Designing a nanobody against a Bacteroidota nucleotidyl transferase domain

A glutamate sits on a strand of the target, a charged side chain in a site that also holds leucines, isoleucines and lysines. The target is a polymerase nucleotidyl transferase domain-containing protein from Bacteroidota, and the binder is a nanobody. All structures and binding outcomes here are computed rather than measured.

Target sequence: MSKRMKNNNQIIEIIKNTAQEYLPDAEVLLFGSHARNEASTESDYDILLITKTKLSPKEKLPIRTKIRKSLLLIGIRSDILIQSKSEVDKKKKLPGHIVRKILREAILL

Starting nanobody: QLQLVESGGGLVQAGGSMRLSCAASRNVKDLVMGWHRQAPGKQRELVAKILYGATLYADSVKGRFTISRDNTKNTVYLQMNSLKVEDTAVYYCAAREVGERDAYWGQGTQVTVSS

Backbone model:
Amino acid sequence: MSKRMKNNNQIIEIIKNTAQEYLPDAEVLLFGSHARNEASTESDYDILLITKTKLSPKEKLPIRTKIRKSLLLIGIRSDILIQSKSEVDKKKKLPGHIVRKILREAILL
Amino acid sequence: QLQLVESGGGLVQAGGSMRLSCAASRNVKDLVMGWHRQAPGKQRELVAKILYGATLYADSVKGRFTISRDNTKNTVYLQMNSLKVEDTAVYYCAAREVGERDAYWGQGTQVTVSS
């Protein structure tokens, strides 16, 4: 059937395009339950945005908020993490850090 | 500049396996690396891409092909298992910087799968 026929590819494409509207140079990664094919109907889409240059927390907050709100307006609940490539490189070396878990399961959109 | 050189292509029987290599002229740790292919008379299509540990595969190759990399050798691999005649194509390695749209391309390596 077609019960989950909000085409998952369409949702993913919307997420990628929406995120890149606010961060045009970001690579967009899907992780979490949707990446593992374990999502329920109430599961958020967990998104990692990897940017070329580092952004301060002051810069990240409004961007995350705008992306989350834009997606929510069209029925997509999301959780957004923004990391530069330098931040990813450092954090993936730290034992137990969430970035290591994300990178093992993530789909590169 | 970044130079990419593919190797490992050739003739293989359907059901067989082959590994392609892409040697880069510099470190590829922070690059989006990918394999594309072009069959005769068709447009070039994405096969697989990787950034750090995150990957994406074309539906036609999922479960059969695996992209990986060895940063100590500046090399990206495509392991191709359960090969089919329709996998016959010139395979190209591609690399781009995070956030850039333009890619560097290798010269391509021919893969021919015979029945």
């Amino acid at each position: 059937m077609s019960k989950r026929m909000k085409n998952n590819n369409q949702i993913i494409e919307i997420i990628k395009n929406t995120a890149q509207e606010y961060l045009p140079d970001a690579e967009v990664l899907l992780f979490g339950s949707h990446a593992r094919n374990e999502a329920s109907t109430e599961s958020d889409y967990d998104i990692l945005l990897i940017t070329k240059t580092k952004l301060s927390p002051k810069e990240k907050l409004p961007i995350r908020t705008k992306i989350r709100k834009s997606l929510l307006l069209i029925g997509i609940r999301s959780d957004i993490l923004i990391q530069s490539k330098s931040e990813v490189d450092k954090k993936k070396k730290l034992p137990g850090h969430i970035v290591r878990k994300i990178l093992r399961e993530a789909i590169l959109l | 500049q970044l130079q990419l050189v593919e190797s490992g292509g050739g003739l293989v029987q359907a059901g067989g396996s082959m590994r392609l290599s892409c040697a880069a002229s510099r470190n590829v740790k922070d690059l989006v690396m990918g394999w594309h292919r072009q069959a005769p008379g068709k447009q070039r299509e994405l096969v697989a891409k990787i950034l750090y540990g995150a990957t994406l595969y074309a539906d036609s190759v999922k479960g059969r092909f695996t992209i990986s990399r060895d940063n100590t050798k500046n090399t990206v691999y495509l392991q191709m298992n359960s090969l089919k005649v329709e996998d016959t194509a010139v395979y190209y390695c591609a690399a781009r910087e995070v956030g850039e749209r333009d890619a560097y391309w290798g010269q391509g390596t021919q893969v021919t799968v015979s029945s």

Numbering runs sequentially along each chain, not by an antibody scheme. Each round makes replacements in the current lead, the best nanobody so far, and is judged against it.

Round 1. What does reversing a CDR1 charge with K29→E do?

Prediction: The replacement is computed to be favorable and enters the current lead. Lysine forms a salt bridge with target D89, whereas glutamate pairs with target K92, and binder D30 gains a bridge to target K85. An acidic loop seems to suit these helix lysines.

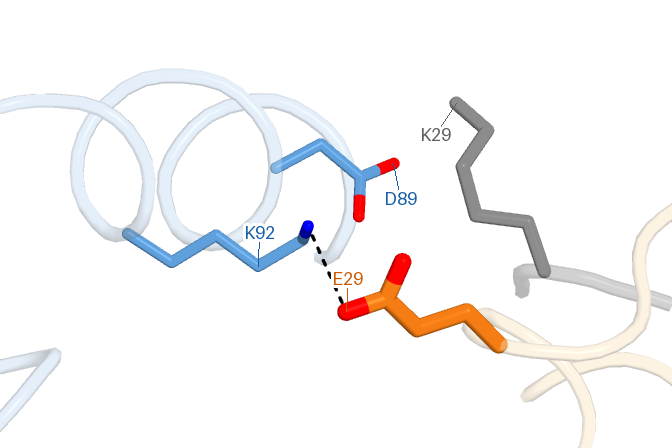
K29→E with target D89 and K92, showing the old side chain in gray, the new in orange and target residues in blue. The close-ups each come from a single predicted structure, whose polar contacts are dashed; only those that persist from model to model count as bonds in the text.

Round 2. How does R96→T in CDR3 fare?

Prediction: It is computed to be strongly unfavorable. Arginine forms a salt bridge with the target's strand glutamate, E27, while threonine makes no lasting contact, probably lacking both reach and charge. Binder G99 also loses its backbone hydrogen bond to E27.

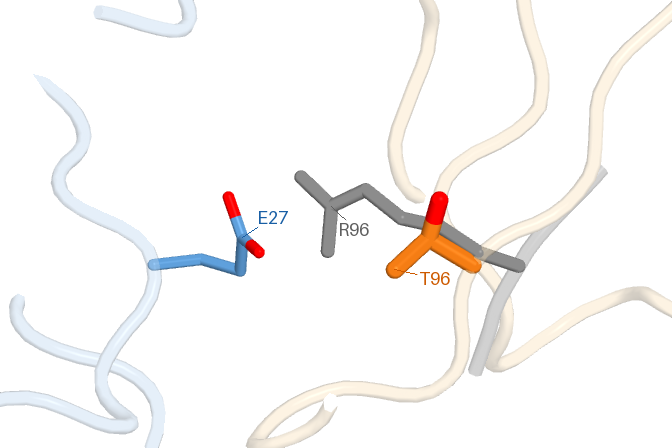
R96→T beside target E27.

Round 3. What follows from K49→G in CDR2?

Prediction: This is computed to be highly unfavorable. Although close to the like-charged target K16, the lysine rests against target L108 and hydrogen bonds to the backbone of L109. Glycine does neither, and the nanobody shifts, suggesting a lost anchor.

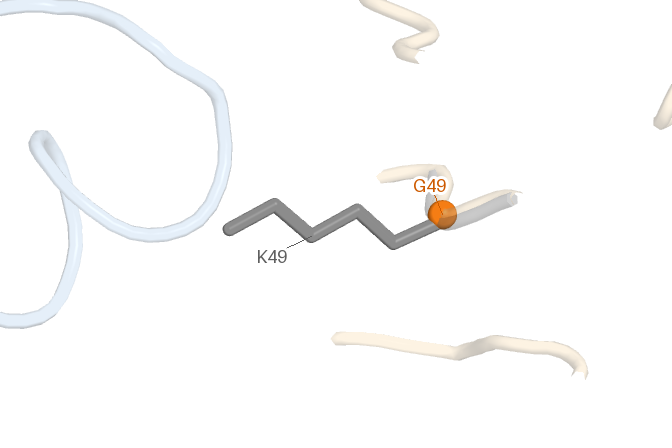
K49→G, with the old binder overlaid on the new pose.

Round 4. And L56→G, also in CDR2?

Prediction: Computed to be favorable, it joins the current lead. Leucine only grazes target I107, L108 and L109, and glycine just brushes L108, so little is given up. Binder E100 gains packing against target K52, but the contacts do not clearly explain the improvement.

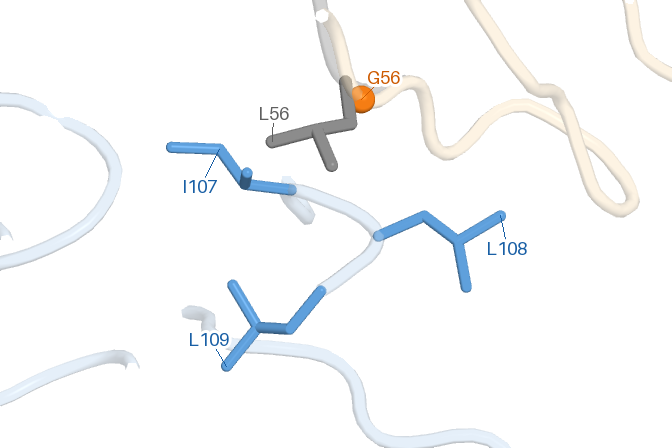
L56→G near target I107, L108 and L109.

Round 5. What if T55→V in CDR2 accompanies R96→N?

Prediction: The pair is computed to be unfavorable. Valine preserves threonine's backbone-to-backbone hydrogen bond with target L108. Asparagine scarcely reaches target E27, which loses its salt bridge and its bond to binder G99. That is the likelier cause, though neither replacement is isolated.

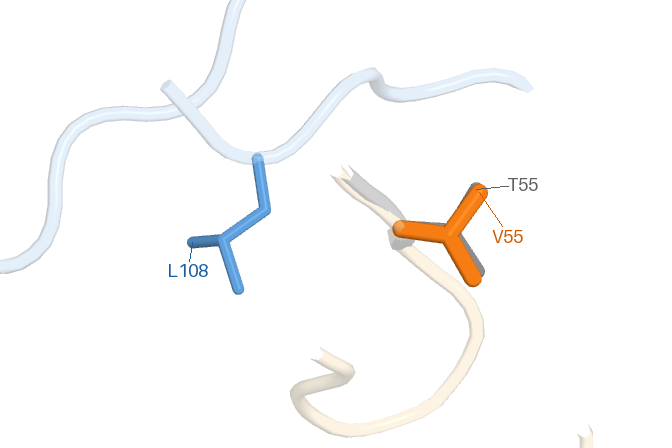
T55→V beside target L108.

Round 6. How about Y52→V in CDR2 with R96→H?

Prediction: Together they are computed to be very unfavorable. Tyrosine lies against target I50, V88, D89, K92 and L103 and hydrogen bonds to D89, while valine retains only L103. Histidine hardly meets target E27, and binder E29 loses its bridge to K92. Either replacement could contribute.

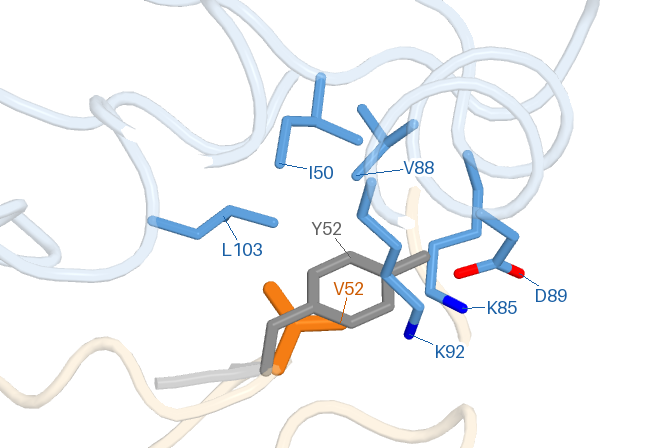
Y52→V among target I50, K85, V88, D89, K92 and L103.

Round 7. What do Y52→F and V98→L do together?

Prediction: The combination is computed to be unfavorable. Phenylalanine keeps target I50, V88 and L103, but loses D89 and K92 and has no hydroxyl for hydrogen bonding. In CDR3, leucine adds target T51 and K52 to valine's contacts, while binder E100 loses its packing against K52. The effects cannot be separated.

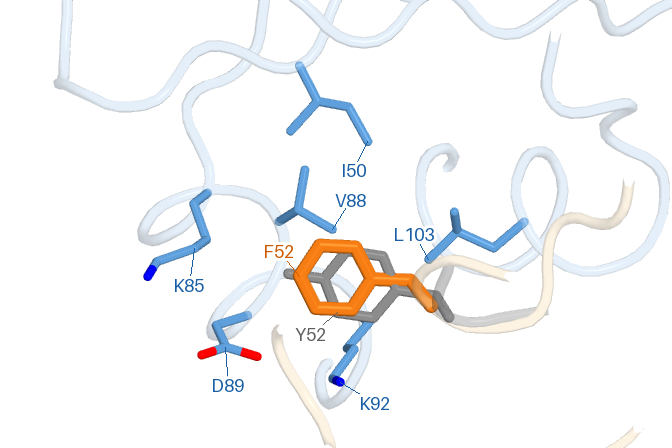
Y52→F with target I50, K85, V88, D89, K92 and L103.

Round 8. What about Y52→V alone?

Prediction: By itself, it is computed to be strongly unfavorable. Valine again reaches only target L103. Binder E29 loses its salt bridge, and V98 and E100 lose packing against target I50 and K52, respectively. The large ring appears to steady the wider interface.

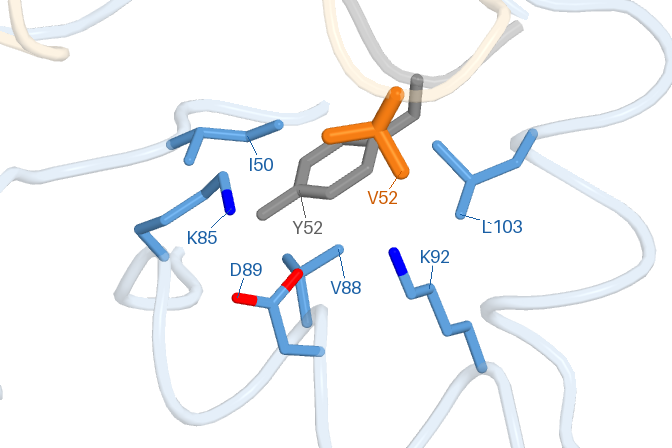
Y52→V alone, amid target I50, K85, V88, D89, K92 and L103.

Round 9. How does K49→F compare with the current lead?

Prediction: It is computed to be far less favorable. Phenylalanine lies against target L108 and L109 and removes the like charge near target K16, but cannot hydrogen bond to the L109 backbone. Glycine also lacks that bond, so lysine's amino group probably matters more than bulk.

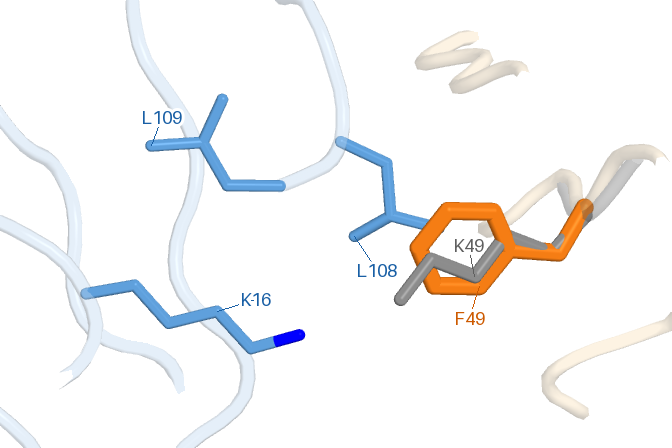
K49→F near target K16, L108 and L109.

Round 10. What comes of M33→V in CDR1 with E100→D in CDR3?

Prediction: This pair is computed to be favorable, and both are carried forward. Neither residue at position 33 holds a target contact. The shorter aspartate keeps glutamate's salt bridge to target K52 without its packing. The contacts leave the gain unexplained, and neither replacement can claim it alone.

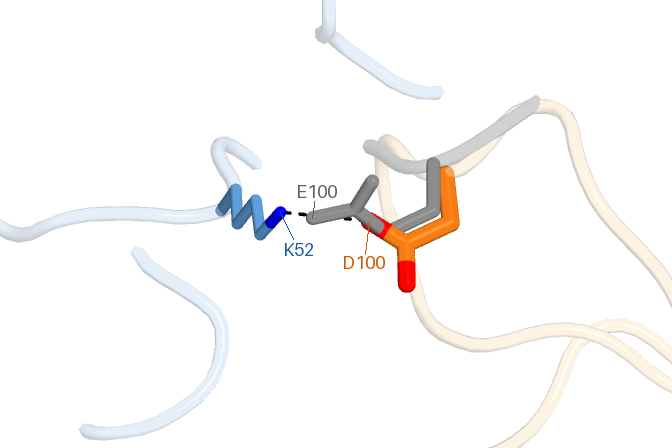
E100→D beside target K52.

Round 11. What happens with G99→D in CDR3?

Prediction: The change is computed to be highly unfavorable. Glycine's backbone bond to target E27 gives way to one with target D25, and aspartate presses against D25 and K52. Contacts appear elsewhere, including a bridge from binder E97 to target K85, but binder D100 loses its bridge to K52. A side chain here seems to rearrange the loop.

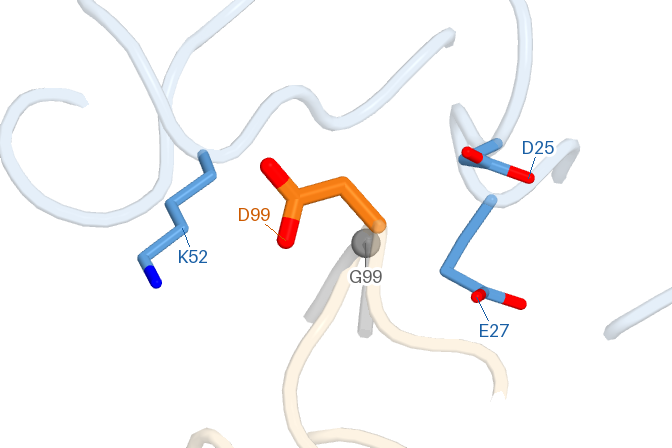
G99→D with target D25, E27 and K52.

Round 12. How does A54→Y in CDR2 turn out?

Prediction: It is computed to be very unfavorable. Alanine fits against target L29, A106 and L108. Tyrosine leaves L108 and adds target L48, I50, I102 and L103, while binder Y52 loses I50 and L103, and binder L51 loses L108. The new ring apparently displaces its neighbors.

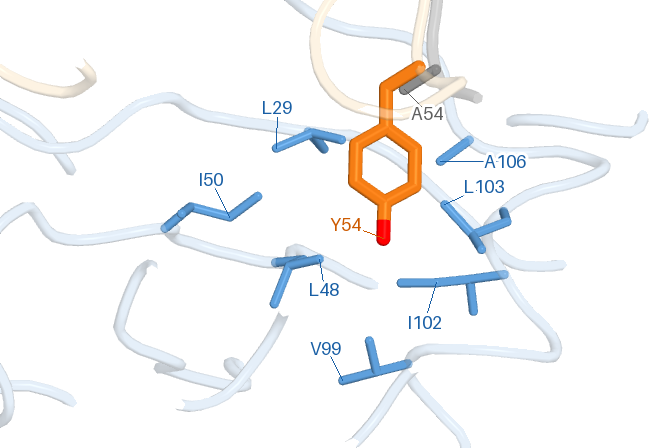
A54→Y among target L29, L48, I50, V99, I102, L103 and A106.

Round 13. What is the effect of E29→D with G53→E in CDR2?

Prediction: The pair is computed to be roughly neutral, so the current lead stands. Aspartate maintains the bridge to target K92. Glutamate leans on target L103, which glycine only skims, and binder Y52 loses packing against target D89.

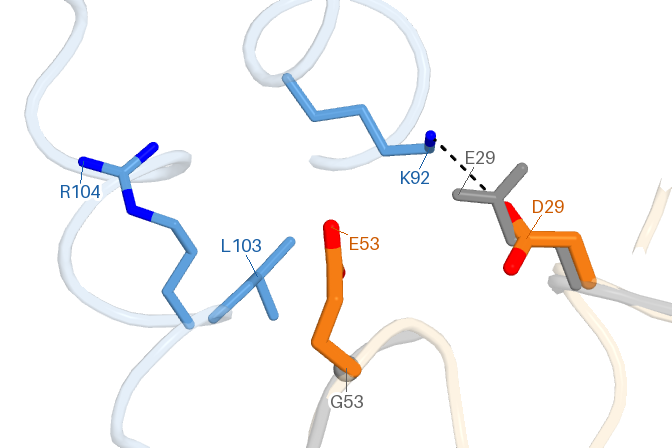
G53→E and E29→D with target K92, L103 and R104.

Round 14. What does L51→D do in CDR2?

Prediction: This replacement is computed to be strongly unfavorable. Leucine sits against target E27 and L108, whereas aspartate pairs with target R64 in a different binding pose. An acid is presumably ill suited to a spot beside a glutamate and a leucine.

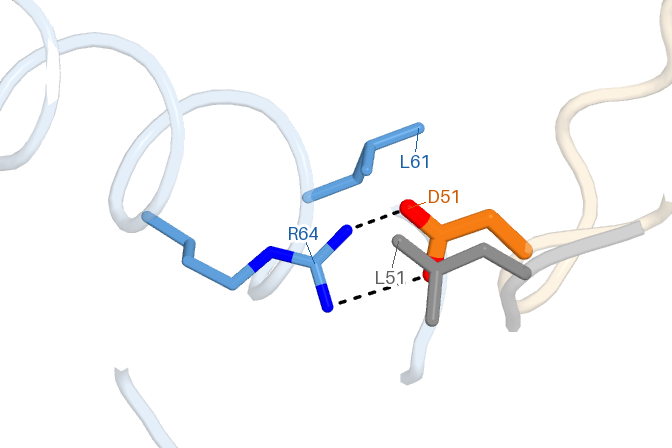
L51→D with target L61 and R64, the old binder overlaid on the new pose.

Round 15. And L51→V?

Prediction: Valine is computed to be unfavorable. It keeps target L108 but loses E27, suggesting that this position needs leucine's length as well as its nonpolar character.

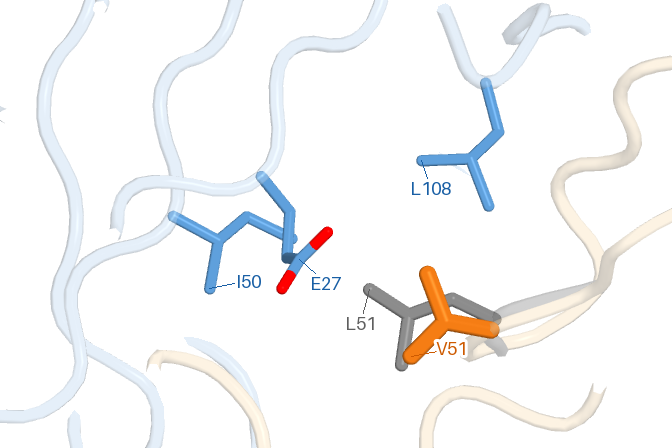
L51→V near target E27, I50 and L108.

Round 16. How does D30→L in CDR1 fare?

Prediction: The result is computed to be unfavorable. Aspartate touches and bridges to target K85, despite the like-charged target D89 nearby. Leucine merely rests against D89, so the bridge seems to outweigh the repulsion.

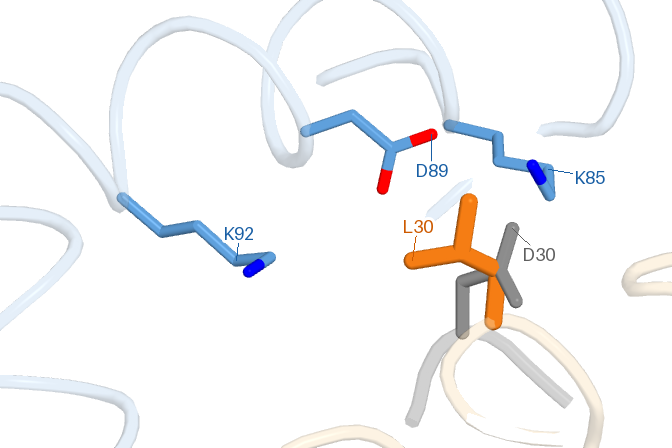
D30→L with target K85, D89 and K92.

Round 17. What if D30→Y is combined with G99→H?

Prediction: Together they are computed to be highly unfavorable. Tyrosine touches target K85 without a salt bridge. Histidine exchanges the backbone bond to target E27 for packing against D25 and K52, and binder D100 loses its bridge. This resembles G99→D, though both replacements may contribute.

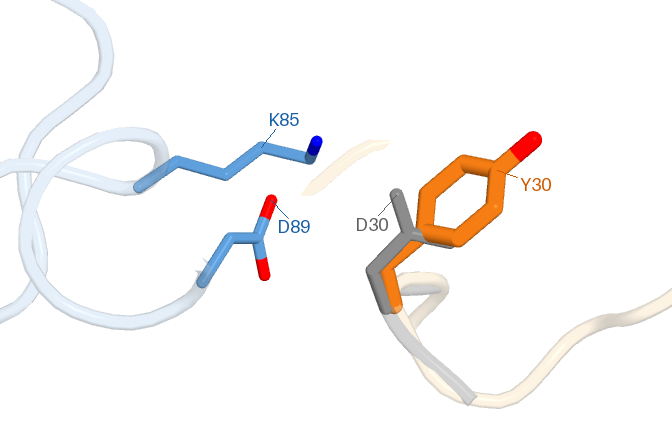
D30→Y beside target K85 and D89.

The best design overall carries K29→E, M33→V, L56→G and E100→D. It is computed to be far more favorable than the start, with a confidently predicted interface.

Final nanobody: QLQLVESGGGLVQAGGSMRLSCAASRNVEDLVVGWHRQAPGKQRELVAKILYGATGYADSVKGRFTISRDNTKNTVYLQMNSLKVEDTAVYYCAAREVGDRDAYWGQGTQVTVSS

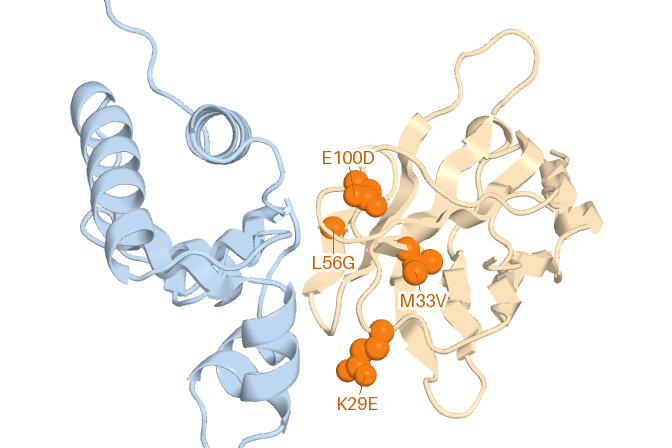
The final complex, with the target in pale blue, the binder in pale orange and side chains that differ from the start as orange spheres.

The predictions favor a binder that surrounds target E27, with arginine at 96 for a salt bridge, glycine at 99 for a backbone hydrogen bond and leucine at 51 for packing. Against the target's nonpolar surface, they prefer tyrosine at 52 beside a small alanine at 54. At the target's C-terminus, they favor lysine at 49 bonding to the backbone, while binder position 56 needs no side chain. Acids at binder positions 29, 30 and 100 complement target K92, K85 and K52, respectively.

They disfavor bulk at binder position 54, side chains at 99, an acid or shorter side chain at 51, a small residue at 52, and loss of charge at 30, 49 or 96. Added contacts are not predicted to help when they displace these interactions.